# Designing a minibinder along the edge of TonB

A methionine juts from a helix of TonB, beside a strand whose backbone is open for pairing. This energy transducer, from Muribaculum intestinale, is the target of our 64-residue minibinder. All structures and binding effects here are computed estimates, untested by experiment.

Target: MQEDVKADASDEVCLAPDKPAQYPGGEVAMMRWIAANLRYPPVAYENKIQGRVVLQIEISATGEVDKVNVIRDAAPHLNAEAVRVAKKMKGWVPGTYNGRPVRTKMNLPITFKL

Starting binder: GMTPEERRMVREQKEFLPGVSDEEILALLRENGSQLIKMRVERDANGRQTATITVEQRPPPPAQ

Structure prediction before any mutation:
């Protein structure tokens, strides 16, 4: 009878999952979703502001993006747009380790150029 | 028919979506207001993922 293993691994990021988190429908679906939802912010465009935001997102064991960290910022409007879109992504298939869903993280560098 | 700019954007976009038809790529570009979206997902041996995205706005953003 091997139950009640303490799930102290419950909320920590698994750094080496067997399978990474995956956007539903794969990379093509992810790119289409990004293309439909991520916009060059109009104020940044009008002021010719370009830049690269690097996010690190955490995808929970239930497939939710519940932490979004800006690990390299650019301009405020660019940072805000990157964060908004990252938080809006839903339905991720969570990563797994030993057949169990786990919290994983993913780097998301986003370059805005004209 | 495609404009010359659309043809160029489809050609550029296709490099990031091998196996996707020109018609589907064109529809995507028309849906997003002619923003060229480049994305590459890479995974290391430990399963760490990086999705590198570039957003290039070619015409001015749509008015509405």
């Amino acid at each position: 009878m091997q139950e009640d293993v303490k799930a102290d691994a419950s909320d920590e990021v698994c750094l080496a999952p067997d399978k990474p988190a995956q956007y539903p429908g794969g990379e093509v679906a992810m790119m289409r979703w990004i293309a439909a939802n991520l916009r060059y912010p109009p104020v940044a465009y009008e002021n010719k502001i370009q830049g690269r935001v690097v996010l690190q997102i955490e995808i929970s064991a239930t497939g939710e993006v519940d932490k979004v960290n800006v690990i390299r910022d650019a301009a405020p409007h660019l940072n805000a747009e990157a964060v908004r879109v990252a938080k809006k992504m839903k339905g991720w298939v969570p990563g797994t380790y030993n057949g169990r869903p786990v919290r994983t993280k993913m780097n998301l560098p986003i370059t805005f150029k004209l | 028919g495609m404009t010359p700019e659309e043809r160029r954007m489809v050609r550029e976009q296709k490099e990031f979506l091998p196996g996707v038809s020109d018609e589907e790529i064109l529809a995507l570009l028309r849906e997003n207001g002619s923003q060229l979206i480049k994305m590459r997902v890479e995974r290391d041996a430990n399963g760490r993922q990086t999705a590198t995205i570039t957003v290039e706005q070619r015409p001015p953003p749509p008015a509405q």

The binder's second strand pairs with TonB from N107 to K113, while its first strand and helical region cover the helix bearing that methionine, M31. Each step mutates the baseline, the best design so far.

## 1. Positions 50 and 51

What do T to V at position 50 and A to L at position 51 do to the binder's second strand?

Result: The design ranks lower. The binder's A51 made a backbone hydrogen bond with TonB's N107, whereas L51 only grazes P109. V50 loses threonine's packing on TonB's N107 and P109, suggesting a disturbed strand pairing.

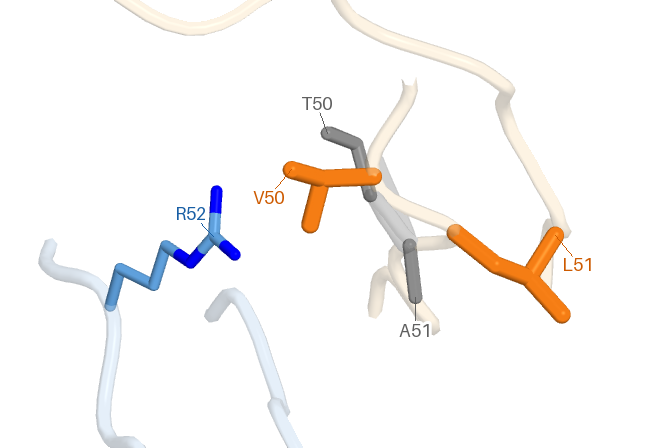
A to L at 51 and T to V at 50 near TonB's R52 (old binder overlaid), with old side chains gray, new ones orange and target residues blue. Each close-up shows one of several predicted models, with close polar atoms joined by dashes; the text follows the consensus of the predictions, so the two can differ.

## 2. Positions 42 and 51

What if A to L at position 51 comes with E to R at position 42, in the first strand?

Result: This pair also ranks lower. Neither residue at 42 touches TonB steadily. L51 reaches TonB's M30 and L108 but again loses the N107 bond, so added greasy contact may not repay lost backbone pairing.

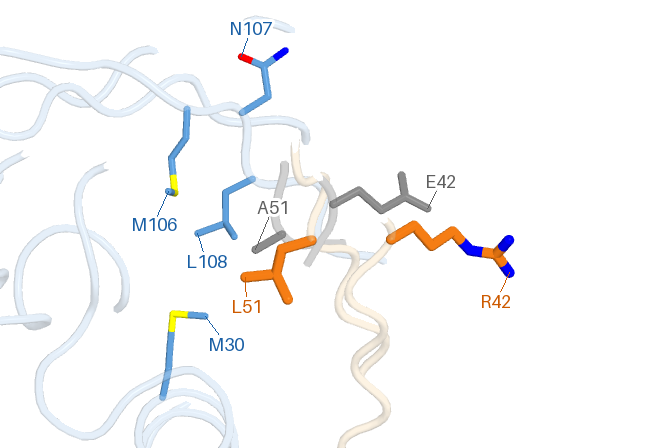
A to L at 51 and E to R at 42, with TonB's M30, M106, N107 and L108.

## 3. Positions 13, 17 and 51

How about Q to Y at position 13 in the first helix, L to F at position 17 in the following loop, and A to P at position 51?

Result: The ranking falls far lower. Both rings rest on TonB's M31, but the N107 bond disappears. Proline has no backbone NH to donate, making it the likely, though unisolated, culprit.

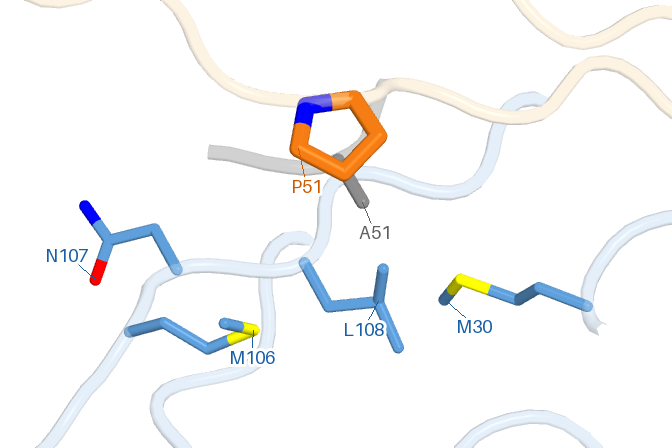
A to P at 51, with TonB's M30, M106, N107 and L108.

## 4. Position 49

What does Q to K at position 49 do near the start of the second strand?

Result: Lysine ranks lower. The binder's Q49 packed on TonB's P20 and M106 and hydrogen bonded to the backbones of A21 and N107. K49 holds none of these, and the binder's A51 loses its bond too. Glutamine's neutral amide appears to anchor this end.

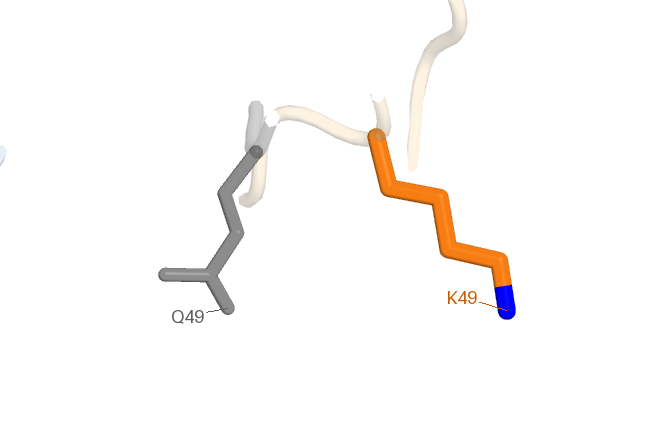
Q to K at 49 (old binder overlaid), with no target residue near enough to draw.

## 5. Position 28

How does L to F at position 28 sit in the second helix?

Result: It ranks far lower. The binder's L28 lay against TonB's R32, and with phenylalanine the complex cannot be modeled reliably. A rigid ring may be too bulky between the two helices.

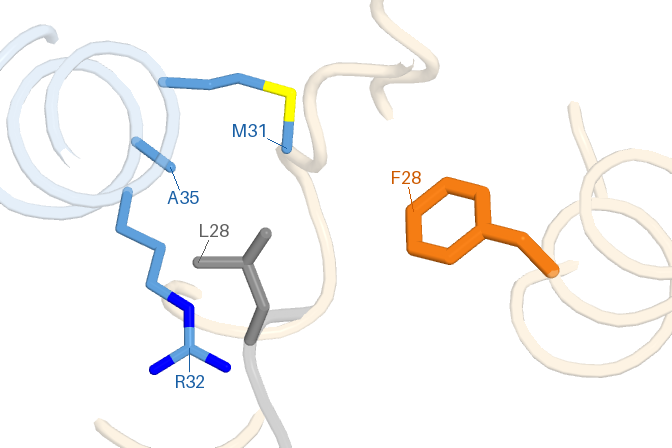
L to F at 28, overlaid on the earlier pose, with TonB's M31, R32 and A35.

## 6. Position 56

What follows from E to K at position 56, late in the second strand?

Result: The mutant ranks higher and becomes the baseline. Glutamate packed on TonB's K113 without a salt bridge, and lysine touches both K113 and L114. The binder's N32 also gains a hydrogen bond to the backbone of TonB's A35. These additions may outweigh having like charges side by side.

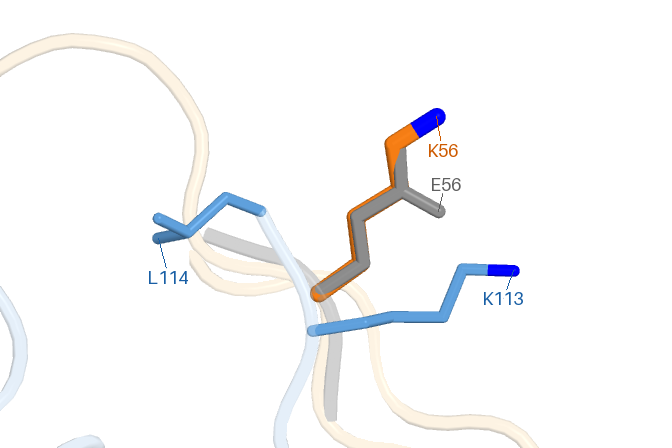
E to K at 56, with TonB's K113 and L114.

## 7. Positions 17, 24 and 41

What about L to T at position 17, E to L at position 24 in the second helix, and V to P at position 41 in the first strand?

Result: The trio ranks far lower, with no dependable binding arrangement. Previously the binder's L17 covered TonB's M31 and R32, E24 formed a salt bridge with R32, and V41 met E27. Less hydrophobic cover, a lost charge or a proline in a strand could each be responsible.

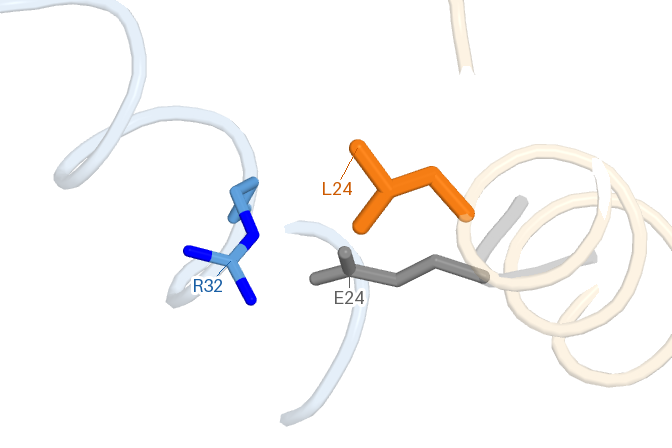
E to L at 24, overlaid on the earlier pose, with TonB's R32.

## 8. Positions 13 and 17

How does Q to Y at position 13 fare alongside L to M at position 17?

Result: Together they rank lower. Y13 packs on TonB's M31, which glutamine only brushed, but the binder's F16 loses its hold there, and M17 lacks leucine's contact with TonB's R32. Tyrosine may simply displace an existing contact.

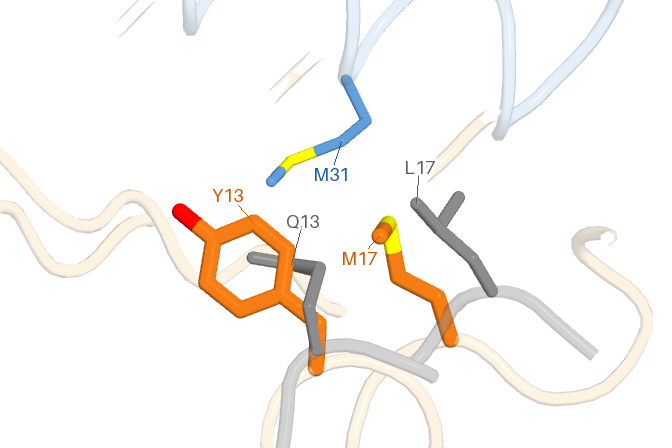
L to M at 17 and Q to Y at 13 (old binder overlaid), with TonB's M31.

## 9. Position 57

What does Q to W at position 57 bring to the end of the second strand?

Result: Tryptophan ranks lower. It keeps glutamine's contacts with TonB's Y40, Y45 and K113 and adds L114. However, the binder's K56 loses L114 and its P60 loses Y45, so the large ring seems to gain at its neighbors' expense.

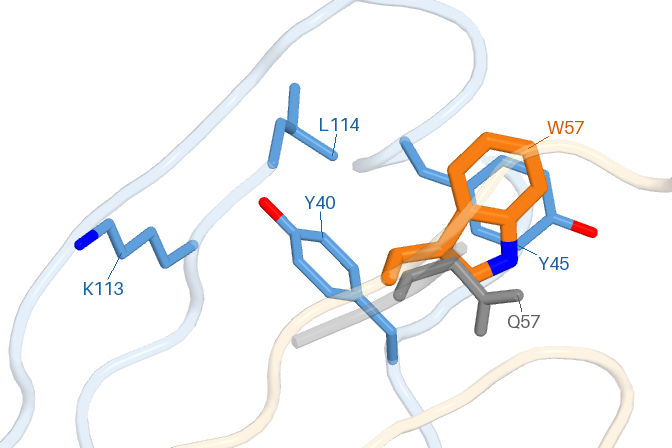
Q to W at 57, with TonB's Y40, Y45, K113 and L114.

## 10. Positions 48, 50 and 56

How does the second strand respond to R to V at position 48, T to V at position 50 and K to D at position 56?

Result: The combination ranks higher, and all three carry forward. V48 packs on TonB's K105, where arginine had no steady contact, and V50 keeps threonine's contacts with N107 and P109. D56 gives up TonB's L114 but forms a salt bridge with K113. Valine's liking for strands and the charge pair could both contribute.

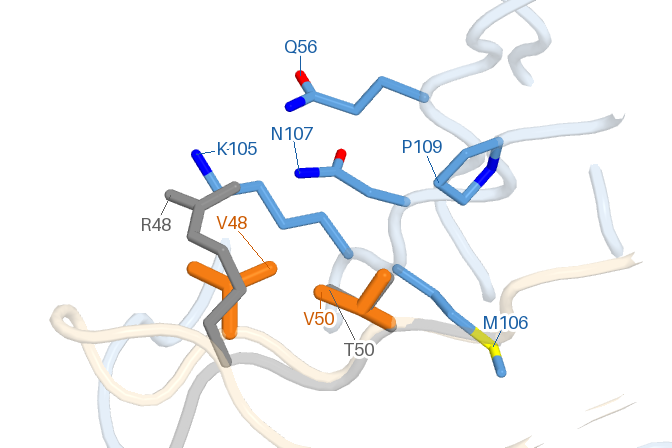
T to V at 50 and R to V at 48, with TonB's Q56, K105, M106, N107 and P109.

## 11. Positions 37, 49 and 51

What happens with I to L at position 37 in the first strand, Q to N at position 49 and A to R at position 51?

Result: This variant ranks far lower, and its placement becomes uncertain. The binder's I37 had rested on TonB's A35, while Q49 and A51 paired with N107. Asparagine may be too short to reach TonB's A21, or arginine too large to fit.

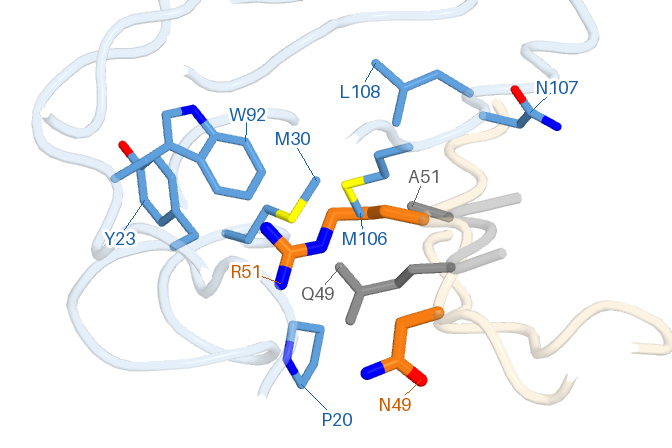
A to R at 51 and Q to N at 49, overlaid on the earlier pose, with TonB's P20, M30 and M106 to L108.

## 12. Positions 35 and 53

What about Q to M at position 35 and I to A at position 53, one in each strand?

Result: The pair ranks far lower, and no trustworthy complex emerges. The binder's Q35 hydrogen bonded to the backbone of TonB's L38 and Y40, which methionine's side chain is ill equipped to do. Its I53 packed on TonB's I34 and I110, where alanine would probably leave a cavity.

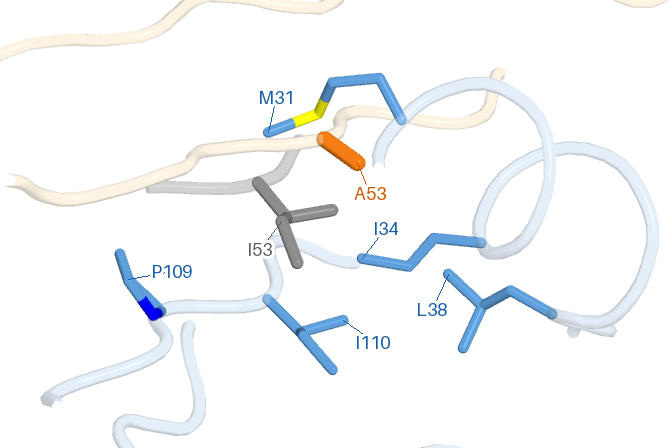
I to A at 53, with TonB's M31, I34, L38, P109 and I110.

## 13. Positions 49, 51 and 56

How do Q to M at position 49, A to M at position 51 and D to I at position 56 compare?

Result: They rank far lower. Both methionines reach TonB's M30, but the hydrogen bonds to A21 and N107 vanish, as does the K113 salt bridge. Hydrophobic bulk seems a poor substitute for these polar links.

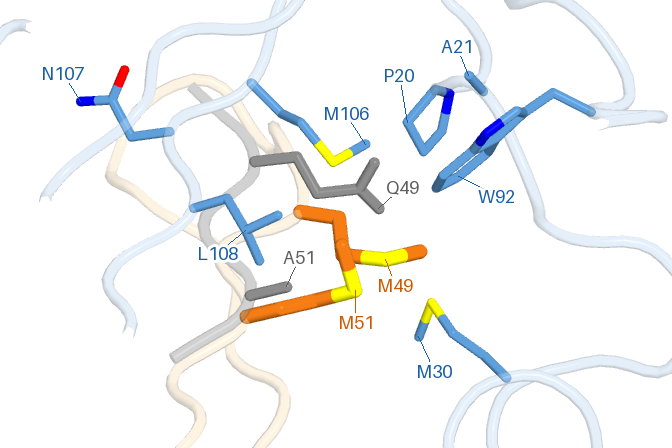
A to M at 51 and Q to M at 49, with TonB's P20, A21, M30 and M106 to L108.

## 14. Positions 34 and 36

What do S to Y at position 34, in a loop, and L to I at position 36, in the first strand, change?

Result: The design ranks higher, and both join the baseline. Neither position touches TonB steadily before or after, so contacts do not explain the gain. Isoleucine's preference for strands might steady the binder's own fold.

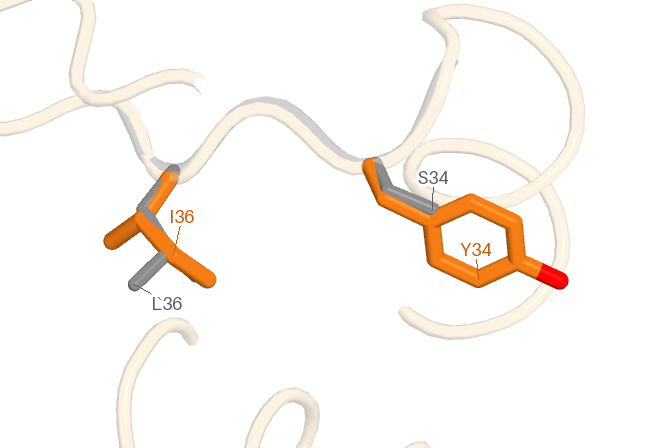
S to Y at 34 and L to I at 36, with no target residue near enough to draw.

## 15. Positions 35 and 43

What if the first strand takes Q to E at position 35 and R to E at position 43?

Result: The ranking is far lower. E35 loses glutamine's bonds to the backbone of TonB's L38 and Y40, plus its packing on R39, plausibly because a carboxylate cannot donate hydrogen bonds. The binder's R43 only skimmed TonB's P17, D18 and P20, and E43 has no lasting contact.

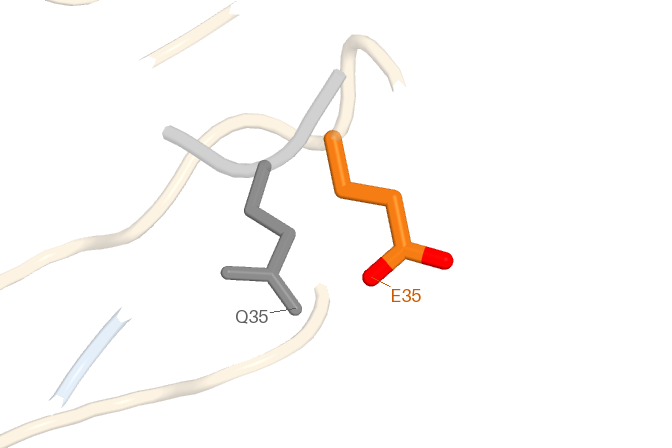
Q to E at 35 (old binder overlaid), with no target residue near enough to draw.

## 16. Position 17

What does L to M at position 17 do alone?

Result: It ranks about level, and leucine stays. Both hydrophobic side chains pack on TonB's M31 and R32. This points toward tyrosine as the problem in step 8, although the baseline has since changed.

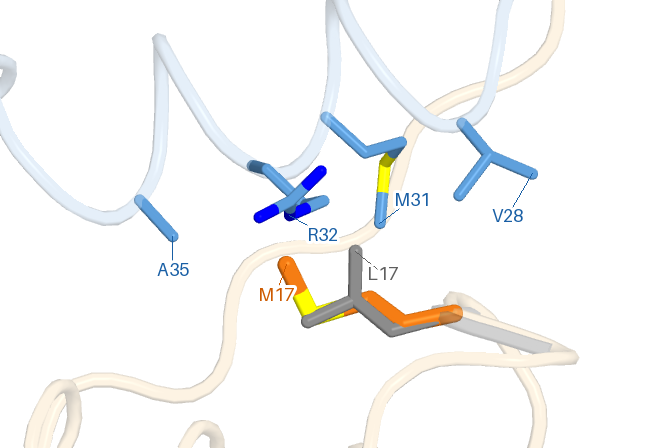
L to M at 17, with TonB's V28, M31, R32 and A35.

## 17. Position 35

And what does Q to D at position 35 do alone?

Result: Aspartate ranks far lower. It keeps a hydrogen bond to the backbone of TonB's Y40 but loses L38 and R39. Like glutamate, it can only accept hydrogen bonds, suggesting that this site needs an amide's ability to both donate and accept.

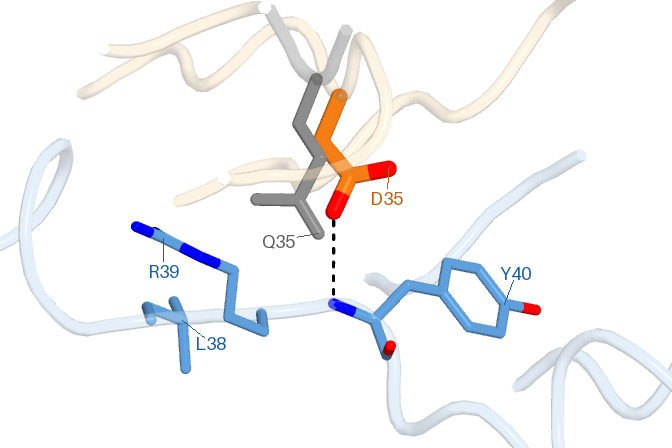
Q to D at 35, with TonB's L38, R39 and Y40.

## What TonB wants from a binder

The best design comes from step 14. It carries Y34, I36, V48, V50 and D56, has a confidently modeled interface, and ranks far higher than the start.

Final binder: GMTPEERRMVREQKEFLPGVSDEEILALLRENGYQIIKMRVERDANGVQVATITVDQRPPPPAQ

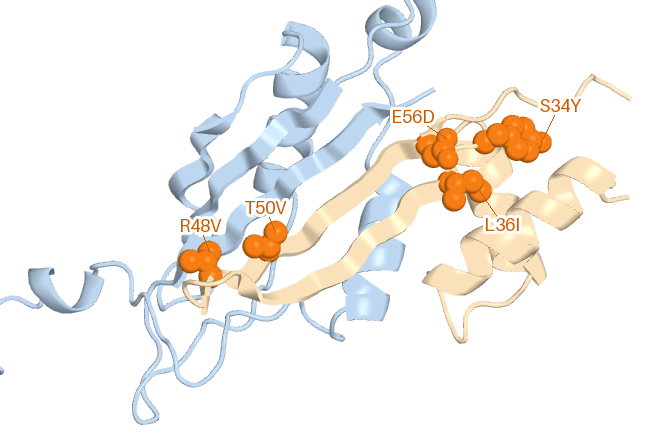
The final complex, with TonB pale blue, the binder pale orange and side chains that differ from the start as orange spheres.

The predictions favor unbroken strand pairing with TonB's N107 to K113, anchored by glutamine at binder position 49. They also favor glutamine at 35, bonded to the backbone of TonB's L38 and Y40. Every replacement of the binder's small A51 ranks lower, though none comes alone.

Hydrophobic residues supply the modeled packing: the binder's I53 on TonB's I34 and I110, V55 on L38, Y40 and F112, and leucine or methionine at 17 over M31. At the edges, the binder's E24 and D56 pair with TonB's R32 and K113, though lysine also serves at 56. Valines at binder positions 48 and 50 and the Y34 and I36 pair are favored as parts of combinations.

The predictions discourage large rings at binder positions 28 and 57, acids at 35, lysine at 49, and probably prolines in the strands. Above all, they disfavor extra bulk that costs a backbone hydrogen bond.